Target, an SRPBCC family protein from Nocardiaceae: MTVVKVQRSIDAPIEVVFDAYTDHAALALVPGIVSAAVVRPGDTEPNGLGAIREVNAGVTWFREEITAFDRPVLMEYRIRRSRPPLQHRLGRVEFESTSPDTTLITWTSEFDSSVRGIGFVFGPASKIIASAGFSWILKCLDDRIGS

Starting design, a 67-residue minibinder: QPFDRDERRLLRRALLRIEDGGTVVSVTQTPNELTFTFFNKNNQITITIIDDPDAARALRRRRRRRR

This is the structural model for those sequences.
């Protein structure tokens, strides 16, 4: 089992950071993401609990269900389908006010990096892609908020 | 080891490109954990990767050692 955890401090109030992060379609603004959409809206709000998002990053593609949504402190998700195939256990994003104008994001993903299948890349590549990918997404989020 | 030297160098380069103008404060690795800590202006970024041996690797380890 592999756990990737990325933390970033963003100079914005927690509600601003939570809203910006949980706007799933805005992932398409991240350079390197080809497209992103909510393909099924959530039960009570479009990006919330029960929402399904699809994210196409070119050689990788993910369909993810939002499985917990506690505004403004927590979102959890599960990768229900992906290319290449991945055994995903949990995606968890936590938000903490460290001051009225500063938020700490903690993005955790638990998956099996040892899963094998025909025609896909596993192990070290998945760890590097997740680590760099999460860092890049959070950097771009920070830039959008601060612009 | 979950990360060899080339994999750490690749990840470090990618992270430094993402955090243009940032400074790597620390890199620590144990057999199952790699942590990078970056500082860019007032932002601290911490990346922790925990790798638990897969079922195949764990099985090979048990068979070799005989416990």
């Amino acid at each position: 089992m592999t756990v990737v955890k990325v933390q970033r401090s963003i100079d914005a109030p927690i509600e601003v950071v939570f809203d910006a992060y949980t706007d799933h379609a805005a992932l398409a603004l991240v350079p390197g993401i080809v497209s992103a959409a909510v393909v099924r809206p959530g039960d009570t709000e479009p990006n919330g609990l029960g929402a399904i998002r699809e994210v196409n990053a070119g050689v990788t593609w993910f369909r993810e269900e939002i499985t917990a949504f506690d505004r403004p402190v927590l979102m959890e998700y599960r990768i229900r389908r992906s290319r290449p195939p991945l055994q995903h256990r949990l995606g968890r994003v936590e938000f903490e006010s460290t001051s009225p104008d500063t938020t700490l994001i903690t993005w955790t993903s638990e998956f099996d990096s040892s899963v094998r299948g025909i025609g896909f890349v596993f192990g070290p590549a998945s760890k590097i892609i997740a680590s760099a990918g999460f860092s890049w997404i959070l950097k771009c989020l920070d830039d959008r908020i601060g612009s | 080891q979950p990360f060899d030297r080339d994999e750490r160098r690749l990840l470090r380069r990618a992270l430094l490109r993402i955090e243009d103008g940032g400074t790597v404060v620390s890199v620590t690795q144990t057999p199952n954990e790699l942590t990078f800590t970056f500082f860019n202006k007032n932002n601290q970024i911490t990346i922790t990767i925990i790798d638990d041996p897969d079922a195949a690797r764990a099985l090979r380890r048990r068979r070799r050692r005989r416990r």

The site combines a target strand, within the stretch from M1 to D11, and a helical face running from P124 to D143. The binder pairs its third strand with the target strand and lays its first helix against that face. All structures and binding outcomes here are computed predictions, not measurements.

## Positions 3 and 18

What happens with F3→H in the binder's opening loop and I18→K in its first helix? The calculation strongly disfavors this mutant and cannot place it reliably. F3 originally leans on target K127, and I18 on target A132, S135, W136 and K139. Lysine may be unwelcome on that partly nonpolar patch, near another positive charge, but either swap could be responsible.

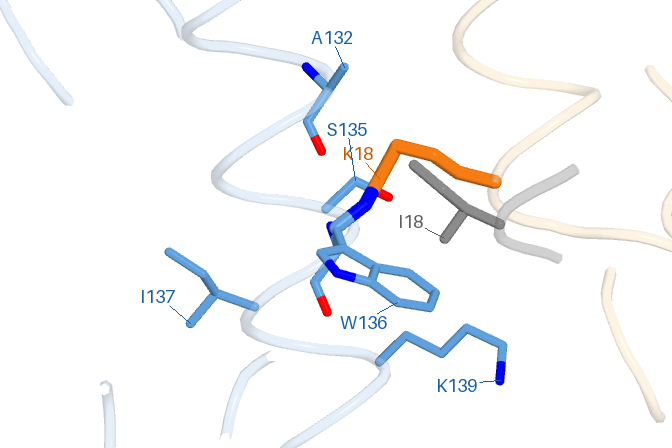
I18→K near target A132, S135, W136 and K139, with the old side chain gray, the new one orange and target residues blue. Throughout, dashed lines are the polar contacts of just the one model drawn; the text counts only contacts that most of the models share.

## Positions 18 and 47

How does I18→E fare with I47→Y in the third strand? This mutant is heavily disfavored, and its placement is uncertain. Glutamate brings charge to the patch around target W136, while tyrosine adds bulk where I47 meets target V6. Either could disrupt a close nonpolar fit.

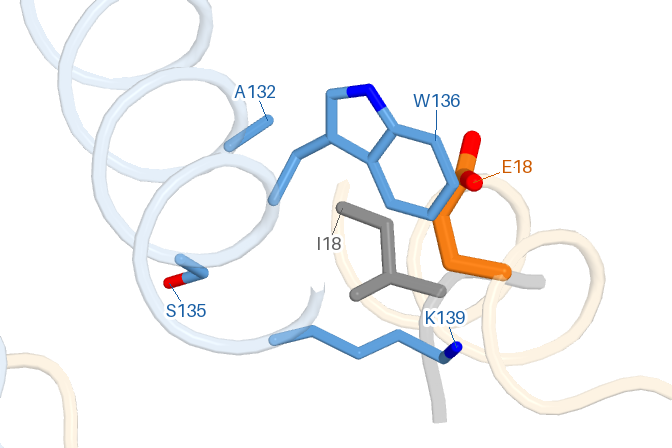
I18→E beside target A132, S135, W136 and K139.

## Positions 15 and 49

What about L15→K in the first helix with I49→M in the third strand? The calculation comes out firmly against the pair and finds no dependable binding arrangement. L15 grazes target S131, A132 and S135, and I49 rests against target V4 and S131. A charge or a longer, more flexible side chain may fit poorly here.

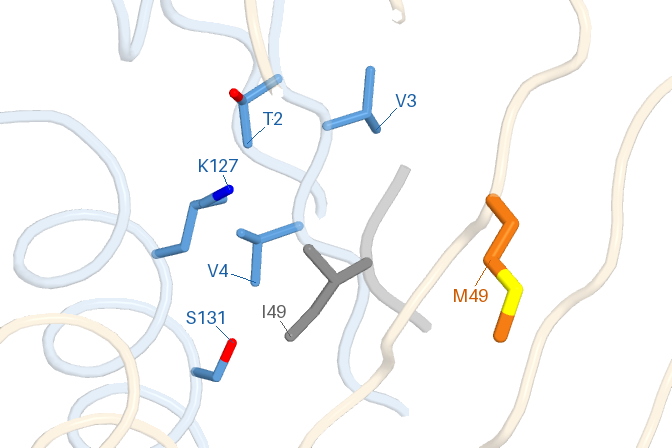
I49→M, laid onto the earlier pose, near target V4, K127 and S131.

## Position 48

Does T48→Q, in the third strand, make a difference? The calculation is indifferent to it. Glutamine keeps threonine's backbone pairing and packing with target K5 and adds a hydrogen bond to it. That bond may be worth little because water can satisfy the same groups.

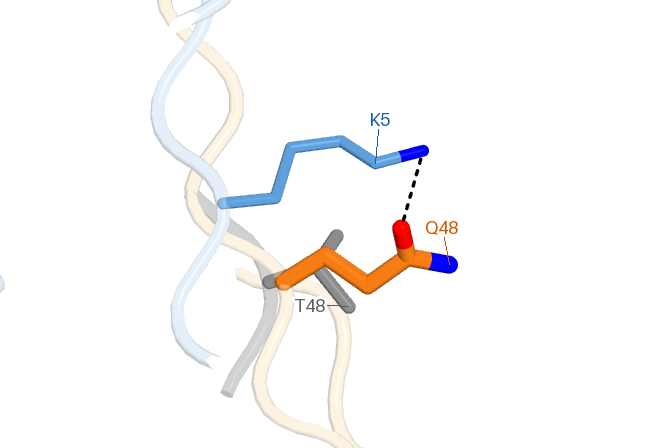
T48→Q beside target K5.

## Positions 50 and 54

What comes of I50→V in the third strand and D54→E in the second helix? The mutant is about level with the working design, still the starting sequence. Valine, branched like isoleucine and well suited to strands, preserves the backbone hydrogen bonding to target V3. Neither acid at position 54 stays in touch with the target.

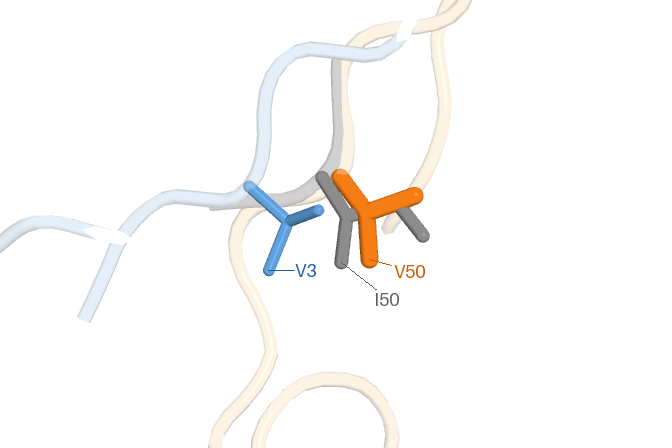
I50→V beside target V3.

## Positions 46 and 50

How do the third-strand swaps T46→I and I50→P perform? They are disfavored, and the modelled complex becomes unreliable. T46 and I50 pair through their backbones with target Q7 and V3. Proline lacks an amide hydrogen and distorts strands, so it is the likelier cause, though it is not tested alone.

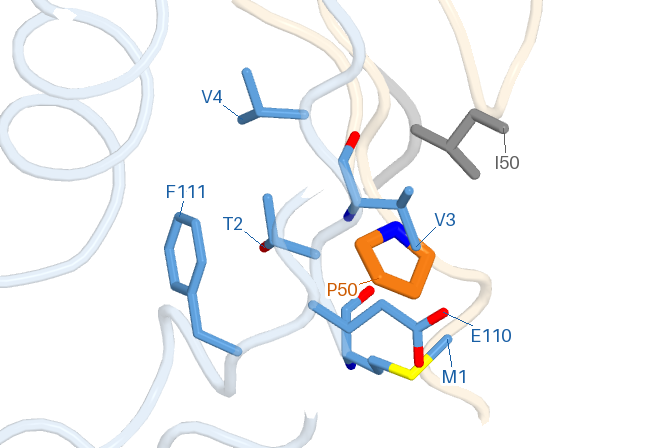
I50→P, laid onto the earlier pose, near target T2, V3 and V4.

## Position 55

Does A55→L in the second helix matter? It is neither favored nor disfavored. Neither residue makes lasting contact with the target, so the extra nonpolar surface has no evident partner. Binder R63 newly reaches target L90, without a predicted benefit.

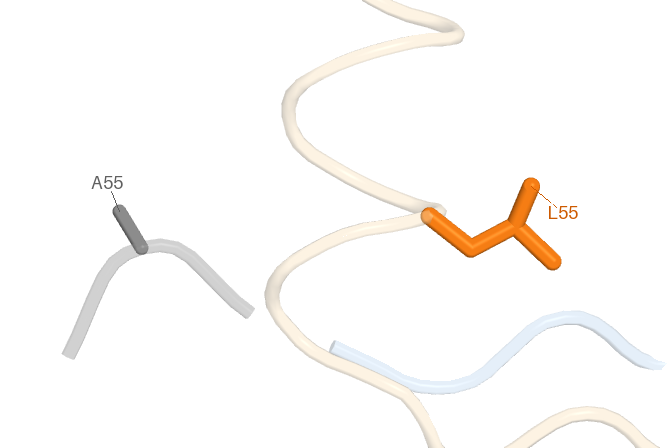
A55→L, with the old binder laid onto the new pose and no target residue close enough to draw.

## Positions 11 and 18

What follows from L11→V and I18→V, both in the first helix? The calculation sees little change. Position 11 shifts from target S131 to I128, and V18 keeps target A132, S135 and W136 but loses K139. Binder P2 and F3 leave target K127, E7 trades target I128 for a salt bridge to K127, and L10 and I50 gain packing. The gains and losses may cancel.

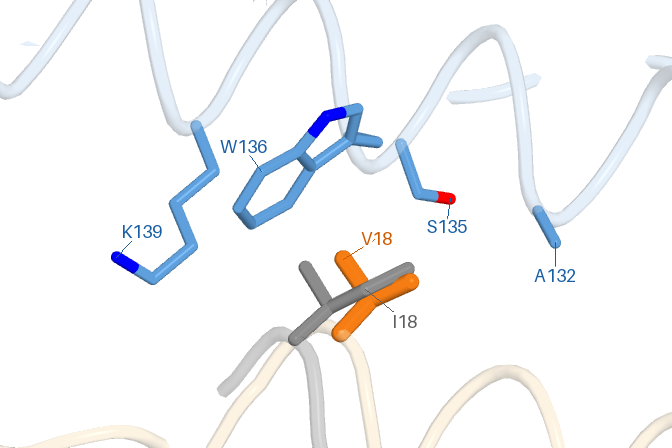
I18→V beside target A132, S135, W136 and K139.

## Positions 18 and 44

And if I18→V accompanies Q44→P in the third strand? The result is again neutral. V18 makes the same contacts as before, and P44 settles against target S9, which glutamine only brushes. Among other shifts, binder N43 gains a hydrogen bond to target D142. Proline may be tolerated because position 44 lies outside the backbone-paired stretch.

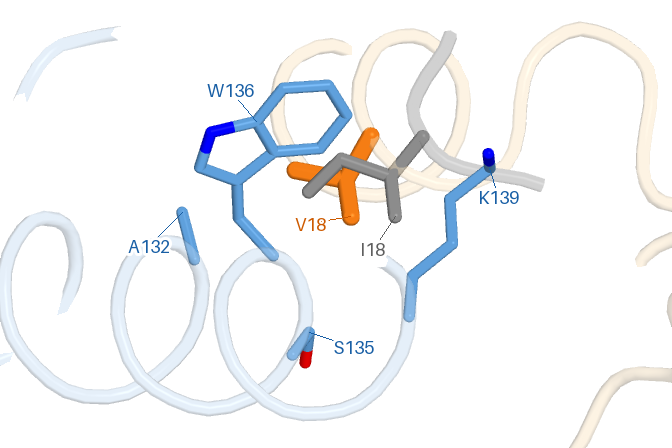
I18→V, in the mutant carrying Q44→P, near target A132, S135, W136 and K139.

## Positions 15 and 18

How does I18→V do alongside L15→Y? This combination is sharply disfavored, with no trustworthy pose. Since V18 appears in two neutral mutants, suspicion falls on tyrosine. Its ring may be too large for the spot where L15 skims target S131, A132 and S135.

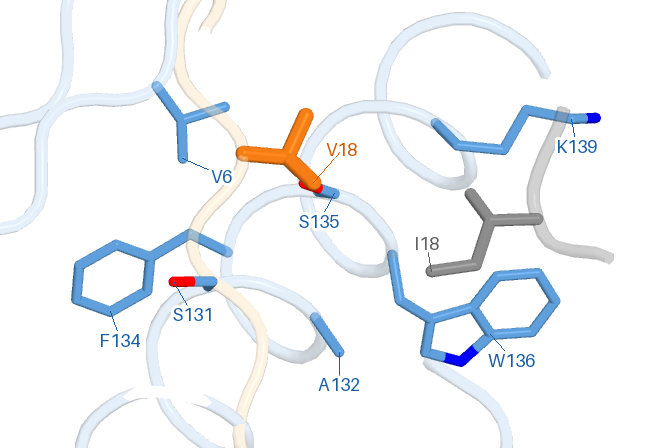
I18→V, laid onto the earlier pose, near target A132, S135, W136 and K139.

## Positions 18 and 46

What is the effect of I18→A with T46→I? The calculation strongly favors this mutant, which becomes the working design. A18 retains only target A132 and W136, and I46 keeps the backbone pairing with target Q7. Binder L15 now sits against target S131 and A132, E7 leaves target I128 for a salt bridge with K127, and P2 and F3 lose their contacts. Alanine may let the helix seat better, and isoleucine may steady the strand, but their contributions cannot be separated.

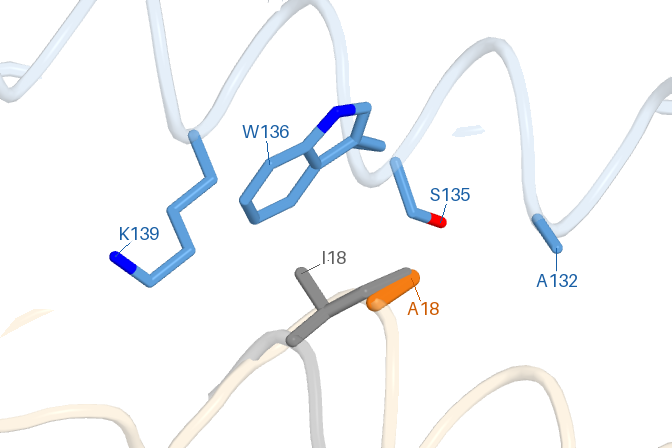
I18→A beside target A132, S135, W136 and K139.

## Positions 51 and 60

What do D51→Q in the third strand and R60→W in the second helix do? They are strongly disfavored against the new working design, and the pose is in doubt. Uncharged glutamine cannot reproduce D51's salt bridge with target K127. That is a plausible cause, although R60, which has no stable target contact, also changes drastically.

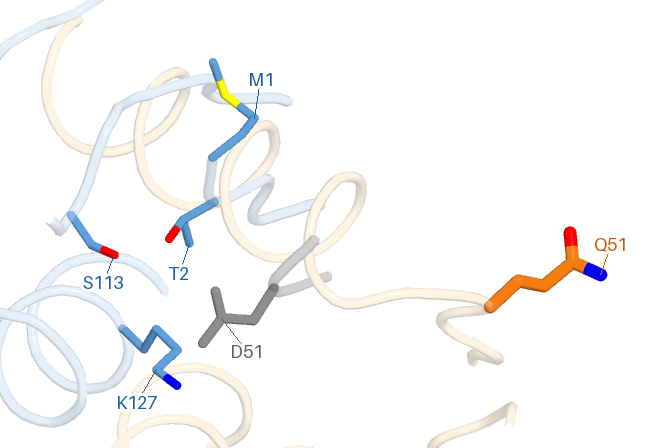
D51→Q, laid onto the earlier pose, near target M1, T2, S113 and K127.

## Positions 46 and 50 again

How does the third strand respond to I46→M and I50→F? The mutant is disfavored by a wide margin and has no convincing placement. I46 pairs with target Q7, while I50 both pairs and packs with target V3. Losing these branched, strand-forming residues may loosen the pairing, or phenylalanine may crowd its neighbors.

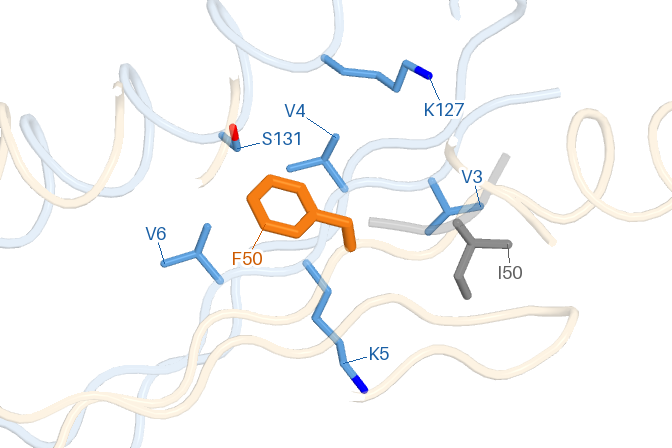
I50→F, laid onto the earlier pose, near target V3, V4 and K5.

## Positions 19 and 50

What does E19→L, in the loop after the first helix, do together with I50→V? The calculation favors the pair, and both join the working design. V50 keeps isoleucine's contacts with target V3. L19 gives up a salt bridge to target R8 and only grazes R8, S135 and K139, while binder D20 gains a bridge to K139. The earlier neutral mutant containing V50 points toward the loop as the source of the gain, without proving it.

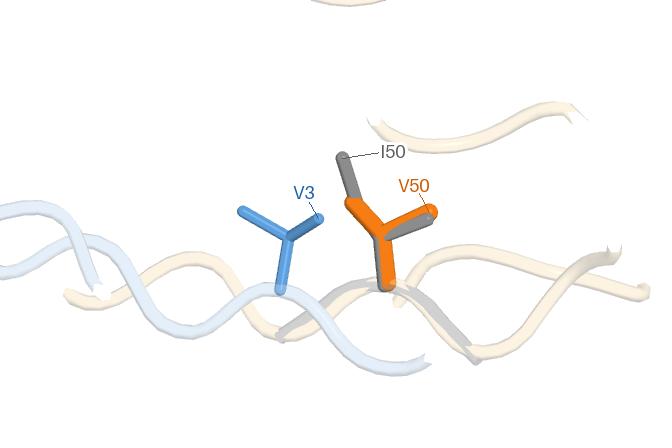
I50→V, in the mutant carrying E19→L, beside target V3.

## Position 43

Does N43→H, in the third strand, change anything? It is favored and carried forward. Asparagine makes only glancing contact with target S9 and D142, whereas histidine lies against target S9 and D11. This swap stands alone, so the gain is its own, probably because a broad, polar ring suits this polar end of the site.

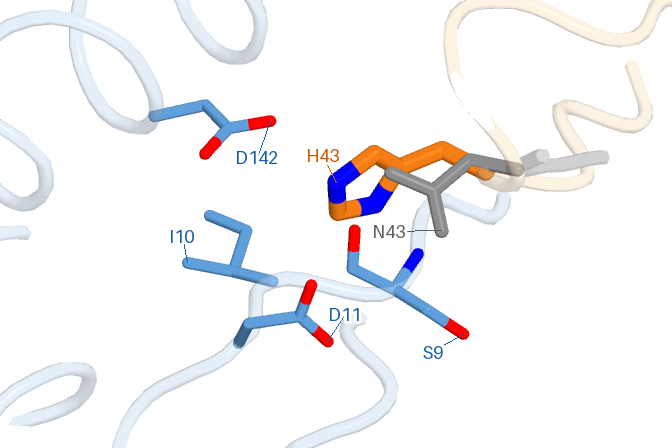
N43→H near target S9, I10, D11 and D142.

## Positions 14 and 48

Where do A14→M in the first helix and T48→V in the third strand lead? The calculation disfavors them. M14 reaches target I128, which alanine hardly meets, and V48 keeps the pairing and packing with target K5. Binder L10 also contacts target I128, and N40 hydrogen-bonds to target R8. These added contacts do not explain the setback.

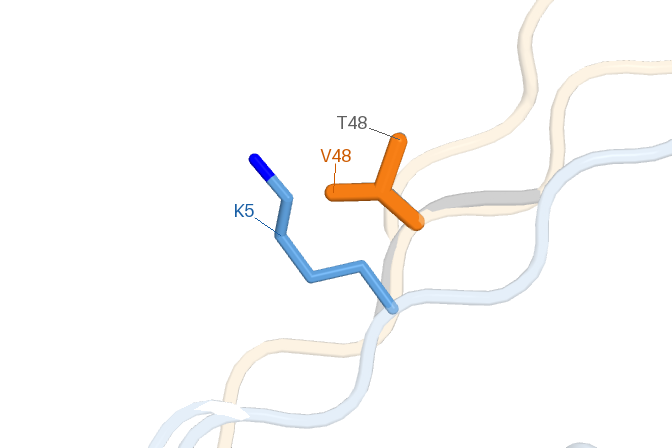
T48→V beside target K5.

## Positions 20 and 40

What results from D20→P in the loop and N40→D in the second strand? This mutant is favored and becomes the working design. P20 loses aspartate's salt bridge to target K139 but nestles against W136 and K139. D40 bridges to target R8 and K139, where asparagine only brushes R8. Binder L19 gains target S135, K41 bridges to target D142, and V50 loses its packing with target V3. The swaps may cooperate, with proline stiffening the loop and the acid now lying between two positive groups.

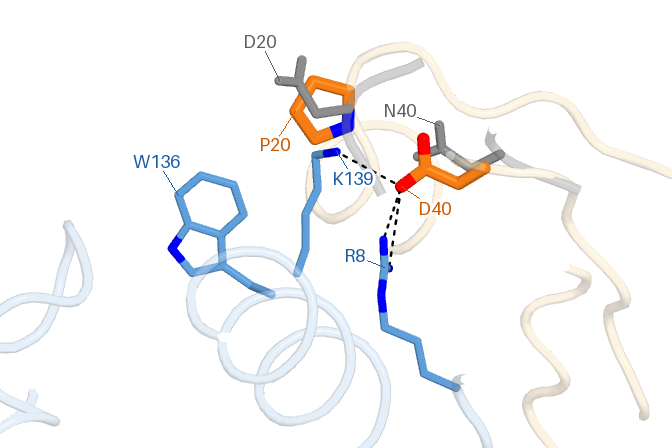
D20→P and N40→D near target R8, W136 and K139.

## Position 60

Does R60→N in the second helix have an effect? The calculation has no real preference, and the working design stays. Neither residue holds a target contact, though binder V50 regains its packing with target V3. Arginine seems dispensable here, which suggests its loss alone does not explain the earlier D51→Q, R60→W result.

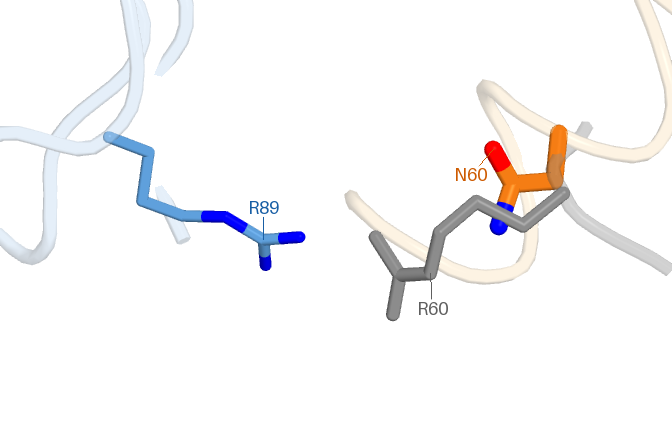
R60→N near target R89.

## What the target wants

The best design overall carries I18→A, E19→L, D20→P, N40→D, N43→H, T46→I and I50→V. The calculation strongly favors it over the start and models its interface with confidence.

Final design: QPFDRDERRLLRRALLRALPGGTVVSVTQTPNELTFTFFDKNHQIIITIVDDPDAARALRRRRRRRR

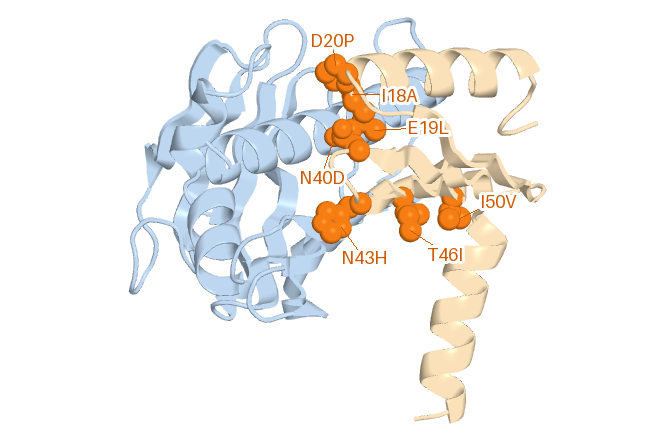
The final complex, with the target pale blue, the binder pale orange and side chains that differ from the start as orange spheres.

The predictions favor a regular binder strand whose positions 46, 48 and 50, with D52 just beyond, pair with target Q7, K5, V3 and M1. The best design has branched nonpolar residues at 45, 46, 47, 49 and 50, polar threonine at 48, and histidine at 43 against target S9 and D11.

On the target's helical face, they favor aliphatic side chains: binder L11 against I128, L15 against S131 and A132, a small residue at 18 against A132 and W136, and L19 and P20 beside K139. Complementary charges surround this core, with binder E7 and D51 meeting target K127, D40 meeting target R8 and K139, and K41 meeting target D142 and D143.

The changes to avoid, all inferred from paired swaps, are charge at binder positions 15 or 18, aromatic rings at 15, 47 or 50, methionine at 46 or 49, proline within the paired strand, and loss of the acid at 51. The second helix offers little predicted gain at the positions tried, and extra contacts do not by themselves mean stronger predicted binding.